# Varying a minibinder against anaerobic ribonucleoside-triphosphate reductase-activating protein

The target is anaerobic ribonucleoside-triphosphate reductase-activating protein: MKVKIASIQKNRYEDGPGIRLTVFFQGCNVKCKGCHNSEIQDIRTGREYEVKKLCDEIMSYNLPVKKITISGGEPLMQKEALEEFINEMHEKDFEIALYTSYDFKDVSRNILKKLKYLKVGKYMHELRIQGKFFGSSNQKFYSLKNGEIVNEN

The starting minibinder is: MKLRVEKKFDKKRNILTVRVFDPDGNQLMRIGVQGDRIFFKLNDEGLDEQTVYDLEKIAEAAIADYEARQ

In silico complex, binder last:
Amino acid sequence: MKVKIASIQKNRYEDGPGIRLTVFFQGCNVKCKGCHNSEIQDIRTGREYEVKKLCDEIMSYNLPVKKITISGGEPLMQKEALEEFINEMHEKDFEIALYTSYDFKDVSRNILKKLKYLKVGKYMHELRIQGKFFGSSNQKFYSLKNGEIVNEN
Amino acid sequence: MKLRVEKKFDKKRNILTVRVFDPDGNQLMRIGVQGDRIFFKLNDEGLDEQTVYDLEKIAEAAIADYEARQ
């Protein structure tokens, strides 16, 4: 299955707990190139992939830790490709975070069961908050286990 | 591996910068914190999982230190 990717950025600290690879799905507007906070290890593609080839490319990076954040425009606009990608990366033992502007109820059980972290809600600049996980107060950040919320931040 | 940590707080600009080096003096990581912005760079060439875990802890501590100074 094919997926459209805006950019891939290694060694991100801004996109969830720890040092992560961030994959920005194309669709909707991503706030410019993944913010200006991680200028140096940017792997930018802006192109279409076969999902399995994308996963093979990520494996070829030989990442020091297997932590990935899926963000971008709106990943759920490419729902079937997103599910395939999450399935593949989960099979490869990646810890997966998903950022979406949709609500918790809009995320399928198949996806939820494979996530460690989920951030939901539309970013609203006028409601922005300082500190951990830069975002806005209307957004929710969840830690998950087997699709169940274990912590809300 | 033994890590050398250098920390600098620029009061005038309100920026905390932490740099981490290996025993040979190569910079492995730099994290800068200013307000709600994080500036992060990792040289991950040849790093094992335990070293990256240690670097994650140092980065977490840098953010906590910055927040405590505010």
């Amino acid at each position: 299955m094919k997926v459209k990717i805006a950019s891939i950025q290694k060694n991100r600290y801004e996109d969830g707990p720890g040092i992560r690879l961030t994959v920005f799905f194309q669709g909707c507007n991503v706030k410019c190139k993944g913010c200006h906070n991680s200028e140096i290890q940017d792997i930018r593609t802006g192109r279409e992939y076969e999902v399995k080839k994308l996963c093979d490319e990520i494996m070829s990076y030989n990442l020091p830790v297997k932590k990935i954040t899926i963000s971008g425009g709106e990943p759920l606009m490419q729902k079937e490709a997103l599910e395939e990608f999450i399935n593949e990366m989960h099979e490869k033992d990646f810890e997966i975070a998903l950022y979406t502007s949709y609500d918790f109820k809009d995320v399928s059980r198949n996806i939820l069961k494979k996530l460690k972290y989920l951030k939901v809600g539309k970013y609203m600049h006028e409601l922005r908050i300082q500190g951990k996980f830069f975002g806005s107060s209307n957004q929710k950040f969840y830690s998950l286990k087997n699709g169940e919320i274990v912590n809300e931040n | 591996m033994k890590l050398r940590v250098e920390k600098k707080f620029d009061k005038k600009r309100n920026i905390l910068t932490v740099r981490v080096f290996d025993p040979d003096g190569n910079q492995l990581m730099r994290i800068g914190v200013q307000g709600d912005r994080i500036f992060f760079k990792l040289n991950d060439e040849g790093l094992d999982e335990q070293t990256v875990y240690d670097l994650e802890k140092i980065a977490e501590a840098a953010i906590a230190d910055y927040e405590a100074r505010q």

All structures and binding outcomes here are computed predictions, and none has been measured in an experiment.

## The binder's helix beside target Y13

The first design carries E60→D. In the starting binder, the helix residue E60 makes a backbone hydrogen bond with target Y13. Given this mutation, predicted binding rises sharply. D60 also hydrogen bonds to Y13, binder E56 gains a backbone hydrogen bond to that tyrosine, and binder D44 loses its salt bridge with target K10. Aspartate holds the same charge one carbon closer to the helix, which may fit better beside Y13. This design becomes the incumbent, the best so far and the base for further mutations.

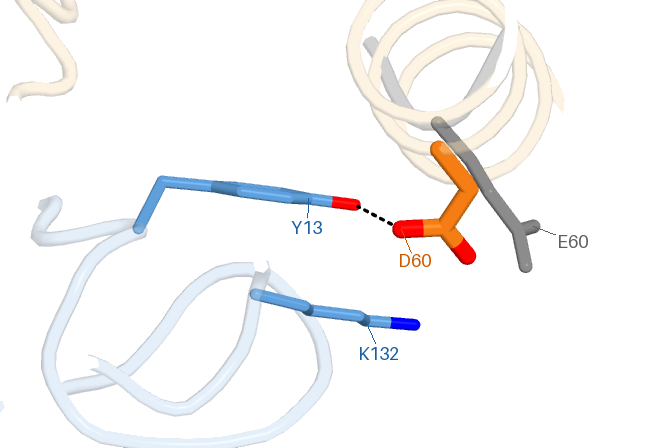
E60→D beside target Y13 and K132, with the old side chain in gray, the new one in orange and target residues in blue. Here and below, any dashes link polar atoms that lie close in one sampled model; a bond that most other predictions lack is treated as absent in the text.

Next is I63→V, one helical turn along, where the isoleucine rests against target Y13. With valine installed, the design is predicted to be a superior binder. V63 keeps that contact and binder I31 also meets Y13, while binder D44 recovers its salt bridge with target K10 and touches target N11. Removing one carbon may let the surrounding surfaces settle together. The incumbent now carries both D60 and V63.

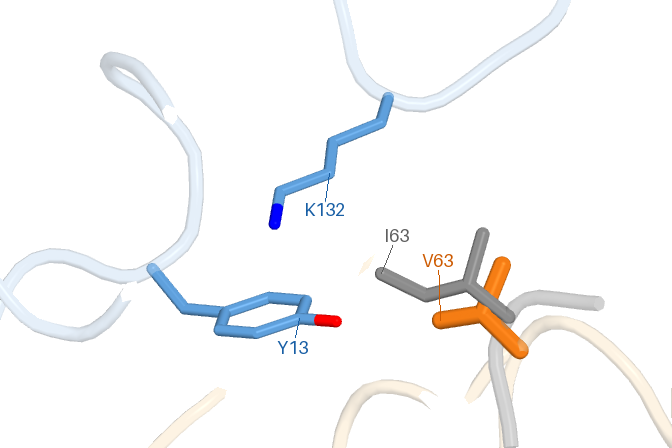
I63→V with target Y13 and K132.

## The binder's fourth strand

One design combines I38→H and L47→W. The strand residue I38 lies against target Y13 and E14, while the loop residue L47 only grazes target P64. With this pair, the design is expected to rank far below the incumbent as a binder. H38 contacts target K132 in place of Y13 and E14, W47 stays peripheral, and binder D44 no longer packs against target N11. Losing a hydrophobic neighbor for Y13 is a plausible cause, though the two mutations cannot be judged separately.

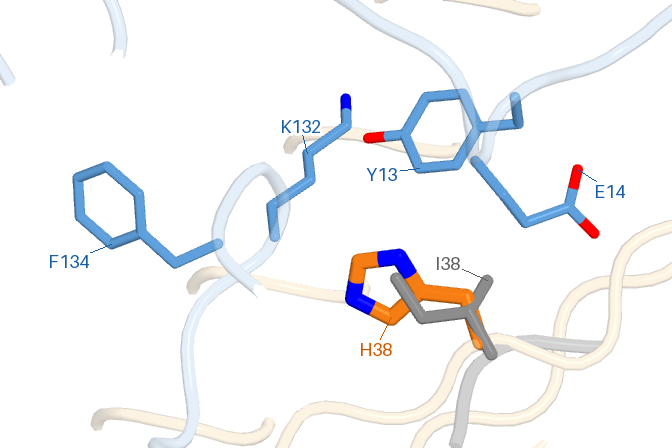
I38→H with target Y13, E14, K132 and F134.

F40→V changes a residue on the same strand whose ring spans target N11, Y13 and I19. With valine present, the binder's modelled hold on the target loosens greatly. V40 reaches only Y13, binder I38 loses target E14, and binder D44 loses its salt bridge with target K10. A small branched side chain probably cannot cover the surface that the flat ring does.

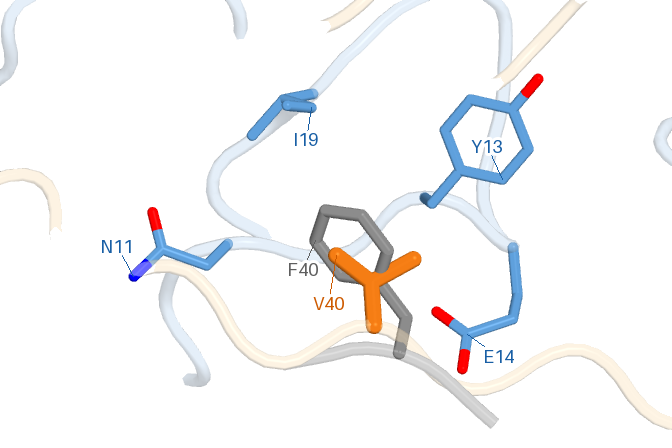
F40→V with target N11, Y13, E14 and I19.

## The acidic residues of the helix

D60→L replaces an aspartate that, in the incumbent, packs against target Y13, hydrogen bonds to it and forms a salt bridge with target K132. The prediction for this mutation is that binding is far down. The binder cannot be placed on the target with confidence, so there are no new contacts to read. Leucine resembles aspartate in shape but has no polar group, which suggests that the carboxylate matters here.

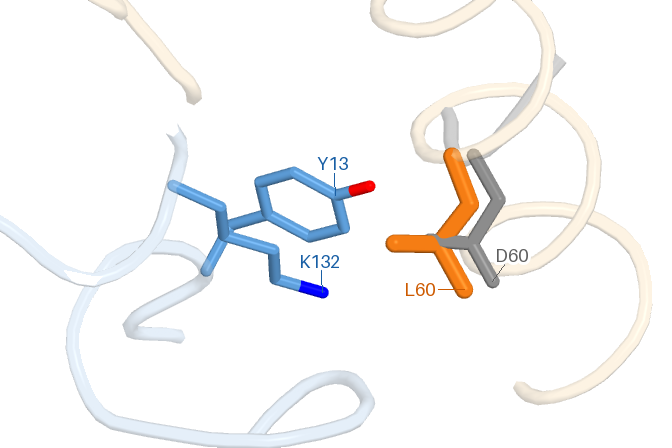
D60→L laid onto the incumbent's pose, near target Y13 and K132.

E56→M alters the acid one turn earlier. Binder E56 lies against target G18 and I19, hydrogen bonds to the backbone of I19 and pairs with the positive charge of target K67. Modelling suggests much poorer binding to the target, and no reliable arrangement of the complex emerges. Methionine has comparable reach, but presumably cannot replace either polar interaction.

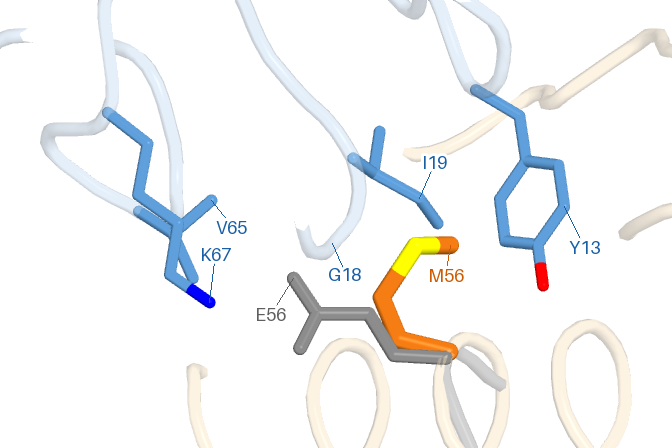
E56→M laid onto the incumbent's pose, near target G18, I19 and K67.

D60→F puts an aromatic ring where the aspartate engages target Y13 and K132. Predicted binding, given this mutation, drops steeply. Again the binder's position is left uncertain. A ring might in principle stack with a tyrosine, but the leucine and phenylalanine designs together point to a site that prefers a small, polar side chain.

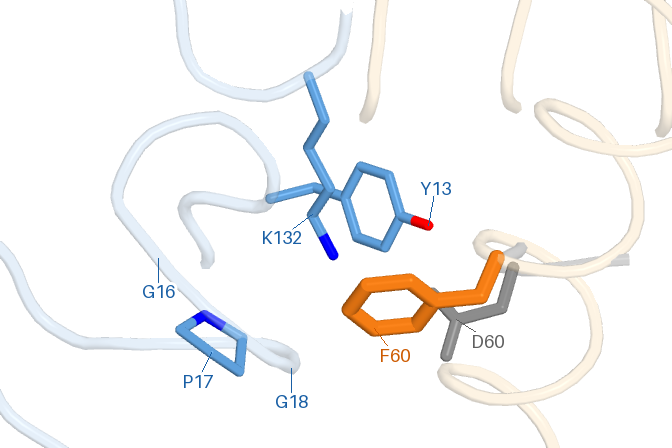
D60→F laid onto the incumbent's pose, near target Y13, G16, P17, G18 and K132.

E56→D keeps the charge while shortening the side chain that reaches target G18, I19 and K67. With aspartate installed, the design is expected to be an inferior binder. D56 still touches G18 and I19, but loses the hydrogen bond to the I19 backbone and pairs with target K132 instead of K67. Other contacts shift as well: binder L42 gains a backbone hydrogen bond with target N11, and binder A59 loses one with target Y13. Glutamate's length seems necessary to reach both of its polar partners, so a substitution that helps at position 60 does not transfer to position 56.

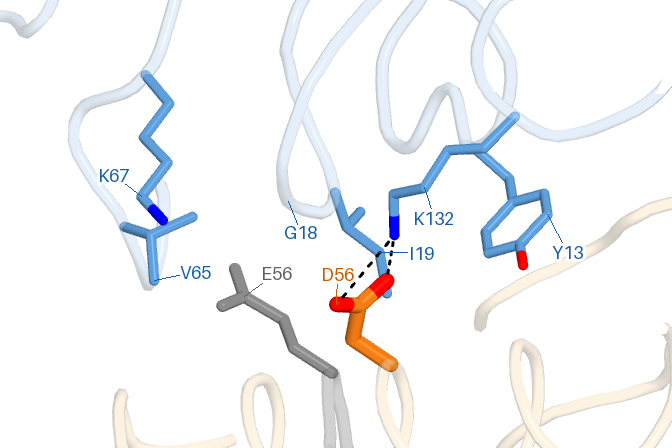
E56→D with target G18, I19, K67 and K132.

## The strand beside target Y13 and E14

I38→D places an acid where the isoleucine contacts target Y13 and E14. With it, the design likely ranks far below the incumbent in predicted binding. No trustworthy bound structure results. Aspartate removes hydrophobic surface and brings a negative charge near that of E14, and either could be costly.

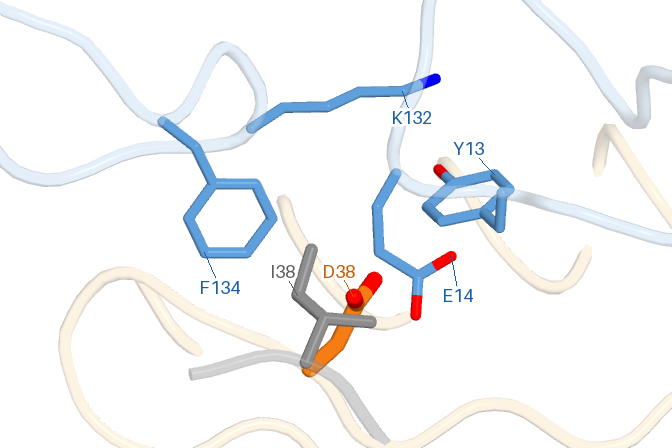
I38→D laid onto the incumbent's pose, near target Y13, E14, K132 and F134.

## The helix facing target P64, V65 and K67

Y53→H changes a helix residue that leans on target V65. With histidine present, the binder's predicted hold stays about the same. H53 only brushes target V65 and K67, so the tyrosine's packing appears to contribute little. The incumbent is retained.

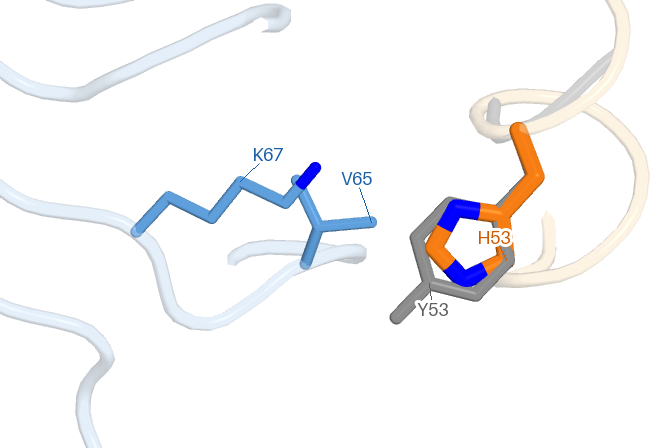
Y53→H with target V65 and K67.

The next design pairs D48→T with Y53→L. The loop residue D48 has only a glancing contact with target P64, and Y53 sits against target V65. The computed call for the pair is that binding is up. T48 remains marginal and L53 keeps the V65 contact. Farther away, binder D36 forms a hydrogen bond between its backbone and that of target G131, and binder I38 exchanges target E14 for G131. Leucine may suit the aliphatic V65, but neither mutation can take the credit alone. Both join D60 and V63 in the incumbent.

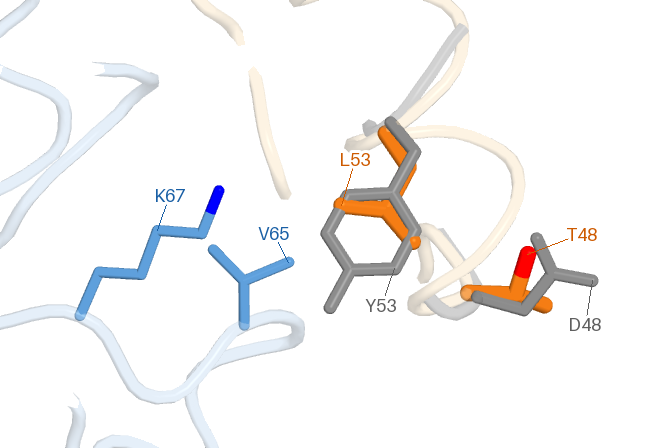
Y53→L and D48→T with target V65 and K67.

E56→I returns to the glutamate that contacts target G18, the I19 backbone and K67. Modelling this mutation suggests far poorer binding, with no dependable placement of the binder. Like methionine, isoleucine lacks the carboxylate, and its branching close to the backbone may also sit less comfortably in a helix.

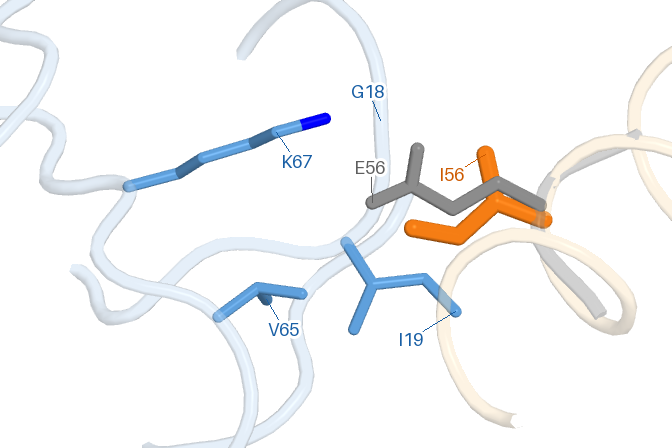
E56→I laid onto the incumbent's pose, near target G18, I19, V65 and K67.

E56→Q offers those same target residues a neutral amide of nearly identical size. Given glutamine, predicted binding drops. Q56 still lies against target G18 and I19, but both the backbone hydrogen bond and the K67 salt bridge disappear. Among other shifts, binder D36 and I38 lose target G131 and binder L53 loses target V65, although binder D60 pairs with target K132. Read alongside E56→D, this implies that the site needs charge and length together.

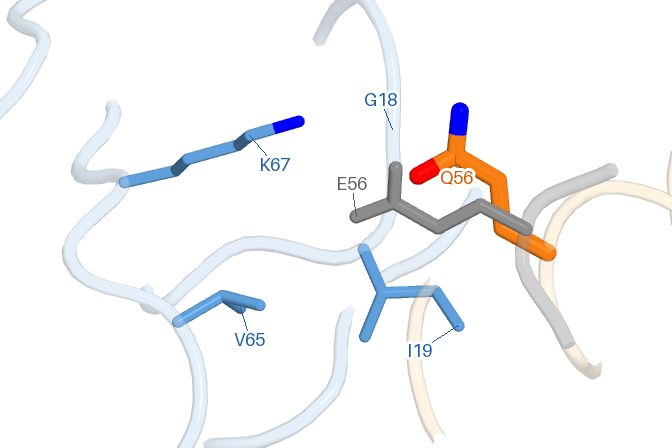
E56→Q with target G18, I19, V65 and K67.

## The second strand and the rim of the interface

I15→L and V20→T come together on the binder's second strand, where neither original residue makes a consistent target contact. With both installed, the design is predicted to be an equivalent binder. The new residues do not engage the target either, which probably explains the tolerance. Neither is carried forward.

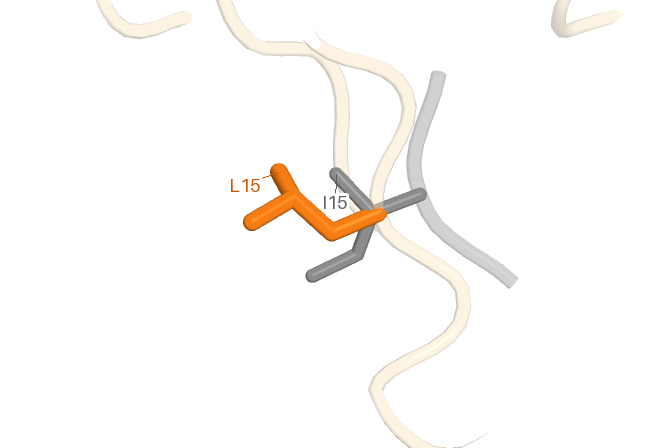
I15→L, with no target residue near enough to draw.

E49→R reverses a charge early in the helix, where the glutamate skims target P64 and V65. With arginine, the design is expected to rank alongside the incumbent as a binder. R49 makes the same faint contacts, and neither of these nonpolar neighbors gives an obvious reason to prefer one charge. The incumbent keeps E49.

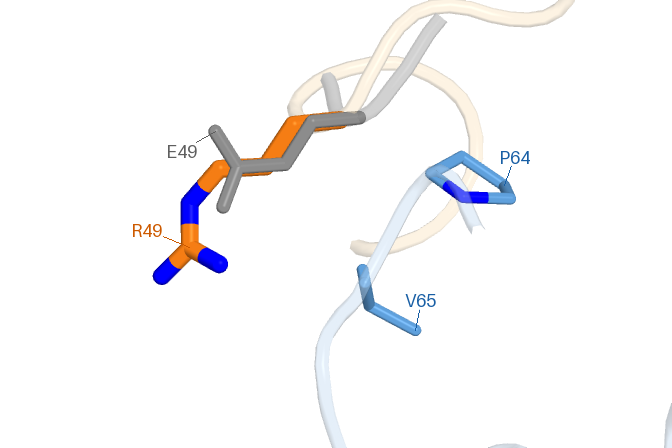
E49→R with target P64 and V65.

## The packing around target I19

F40→I substitutes an aliphatic side chain for the ring, which in the current incumbent contacts target Y13 and I19. With isoleucine present, the binder's computed hold loosens greatly. I40 still touches both residues. However, binder I38 loses target G131 and K132, and binder D36 trades its hydrogen bond with G131 for a salt bridge with target R128. As with valine, hydrophobicity alone seems insufficient, and the ring's shape may help seat the whole strand.

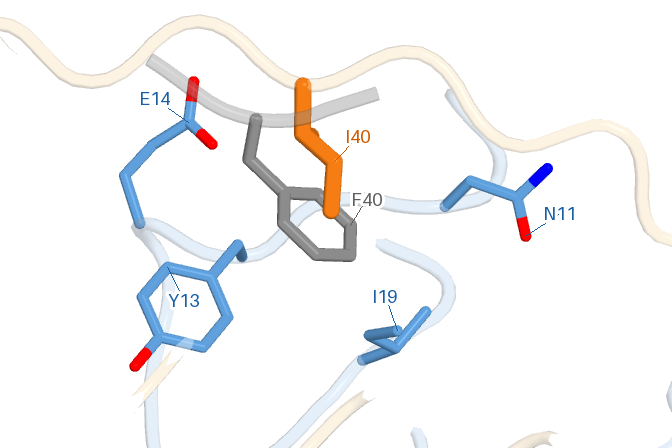
F40→I with target N11, Y13, E14 and I19.

Another design joins R30→E with V52→F. R30, on the third strand, has no persistent target contact, while the helix residue V52 nestles among target I19, P64 and V65. The prediction here is that binding is down. E30 remains out of steady contact and F52 keeps the same partners, so the contacts do not explain the result. Crowding by the ring and an indirect effect of the charge reversal are both possible.

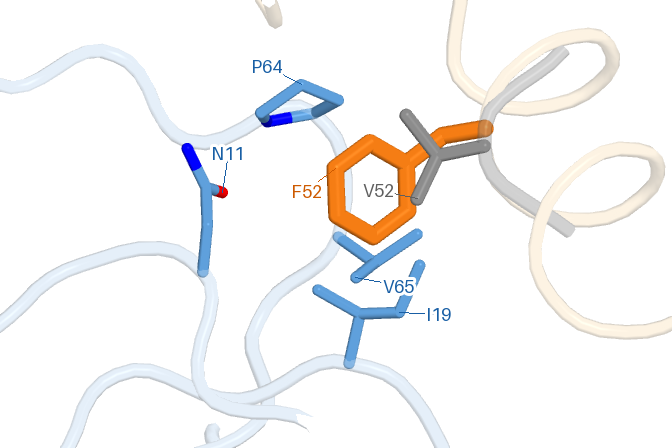
V52→F with target N11, I19, P64 and V65.

## The fourth strand and its link to the helix

E45→K reverses the charge of a loop residue that has no regular partner on the target. Modelling suggests essentially unchanged binding. K45 finds no partner either, and its binder neighbor D44 loses the salt bridge with target K10. That bridge also disappears with E60→D, so it appears dispensable. The incumbent stays as it is.

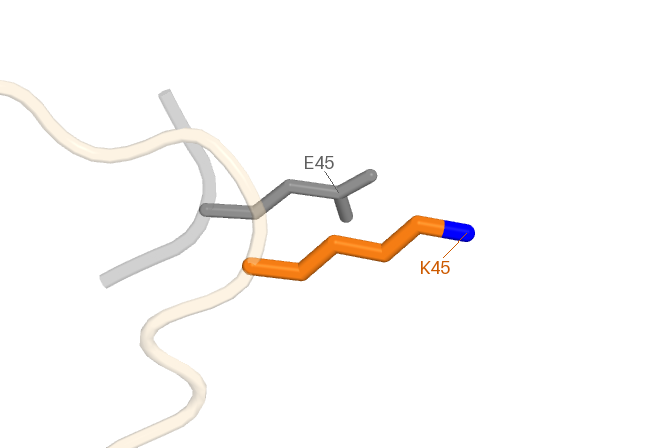
E45→K, with no target residue near enough to draw.

I38→T is combined with E49→I. In the incumbent, I38 packs against target Y13, G131 and K132, while E49 lightly touches target P64 and V65. Given the pair, predicted binding drops sharply. T38 retains only Y13, and I49 stays peripheral. Binder D36 loses its hydrogen bond with target G131, and binder D44 and V52 lose packing on target N11 and I19 respectively, although binder D60 gains a salt bridge with target K132. The smaller, more polar residue at position 38 is the likelier cause, in keeping with I38→D, but this design does not isolate it.

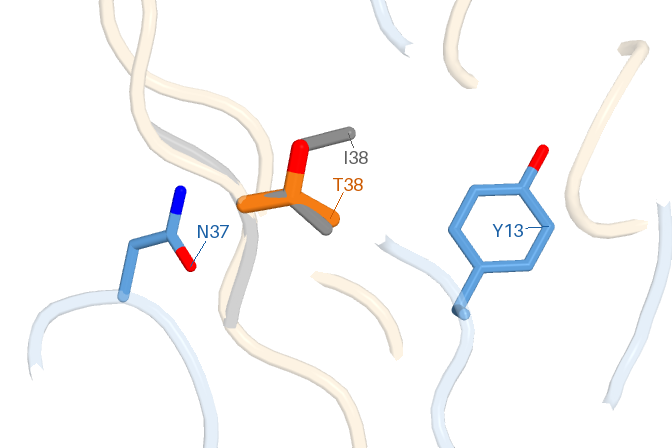
I38→T with the incumbent laid onto the new pose, near target Y13 and N37.

## What this target wants from a binder

The best design overall carries E60→D, I63→V, D48→T and Y53→L. It has a confidently modelled interface and is predicted to bind far better than the start.

Its sequence is: MKLRVEKKFDKKRNILTVRVFDPDGNQLMRIGVQGDRIFFKLNDEGLTEQTVLDLEKIADAAVADYEARQ

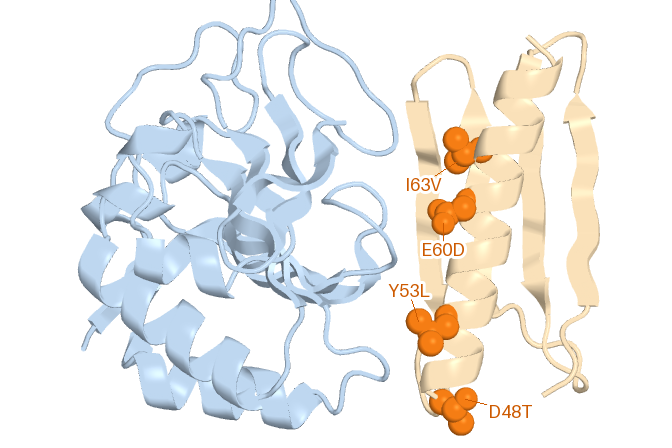
The whole final complex, with the target in pale blue, the binder in pale orange and side chains that differ from the start as orange spheres.

The predictions favor a binder that surrounds target Y13 with nonpolar side chains, here I31, I38, F40, A59 and V63, and covers target I19 with F40, L42 and V52. Among the residues tried, they prefer an aromatic ring at binder position 40, isoleucine at 38 and the smaller valine at 63. Valine at 52 and leucine at 53 suit the patch around target V65, though the evidence for each, as for T48, comes from paired mutations.

They also favor two acids of particular lengths: glutamate at binder position 56, which reaches target K67 and the I19 backbone, and aspartate at 60, which hydrogen bonds to target Y13. The changes to avoid are hydrophobic replacements for either acid, a shorter or neutral residue at 56, polar residues at 38 and branched aliphatic residues at 40. Binder positions 15, 20, 45 and 49 make little or no target contact and appear to leave room for variation, with no predicted gain from the mutations tried there.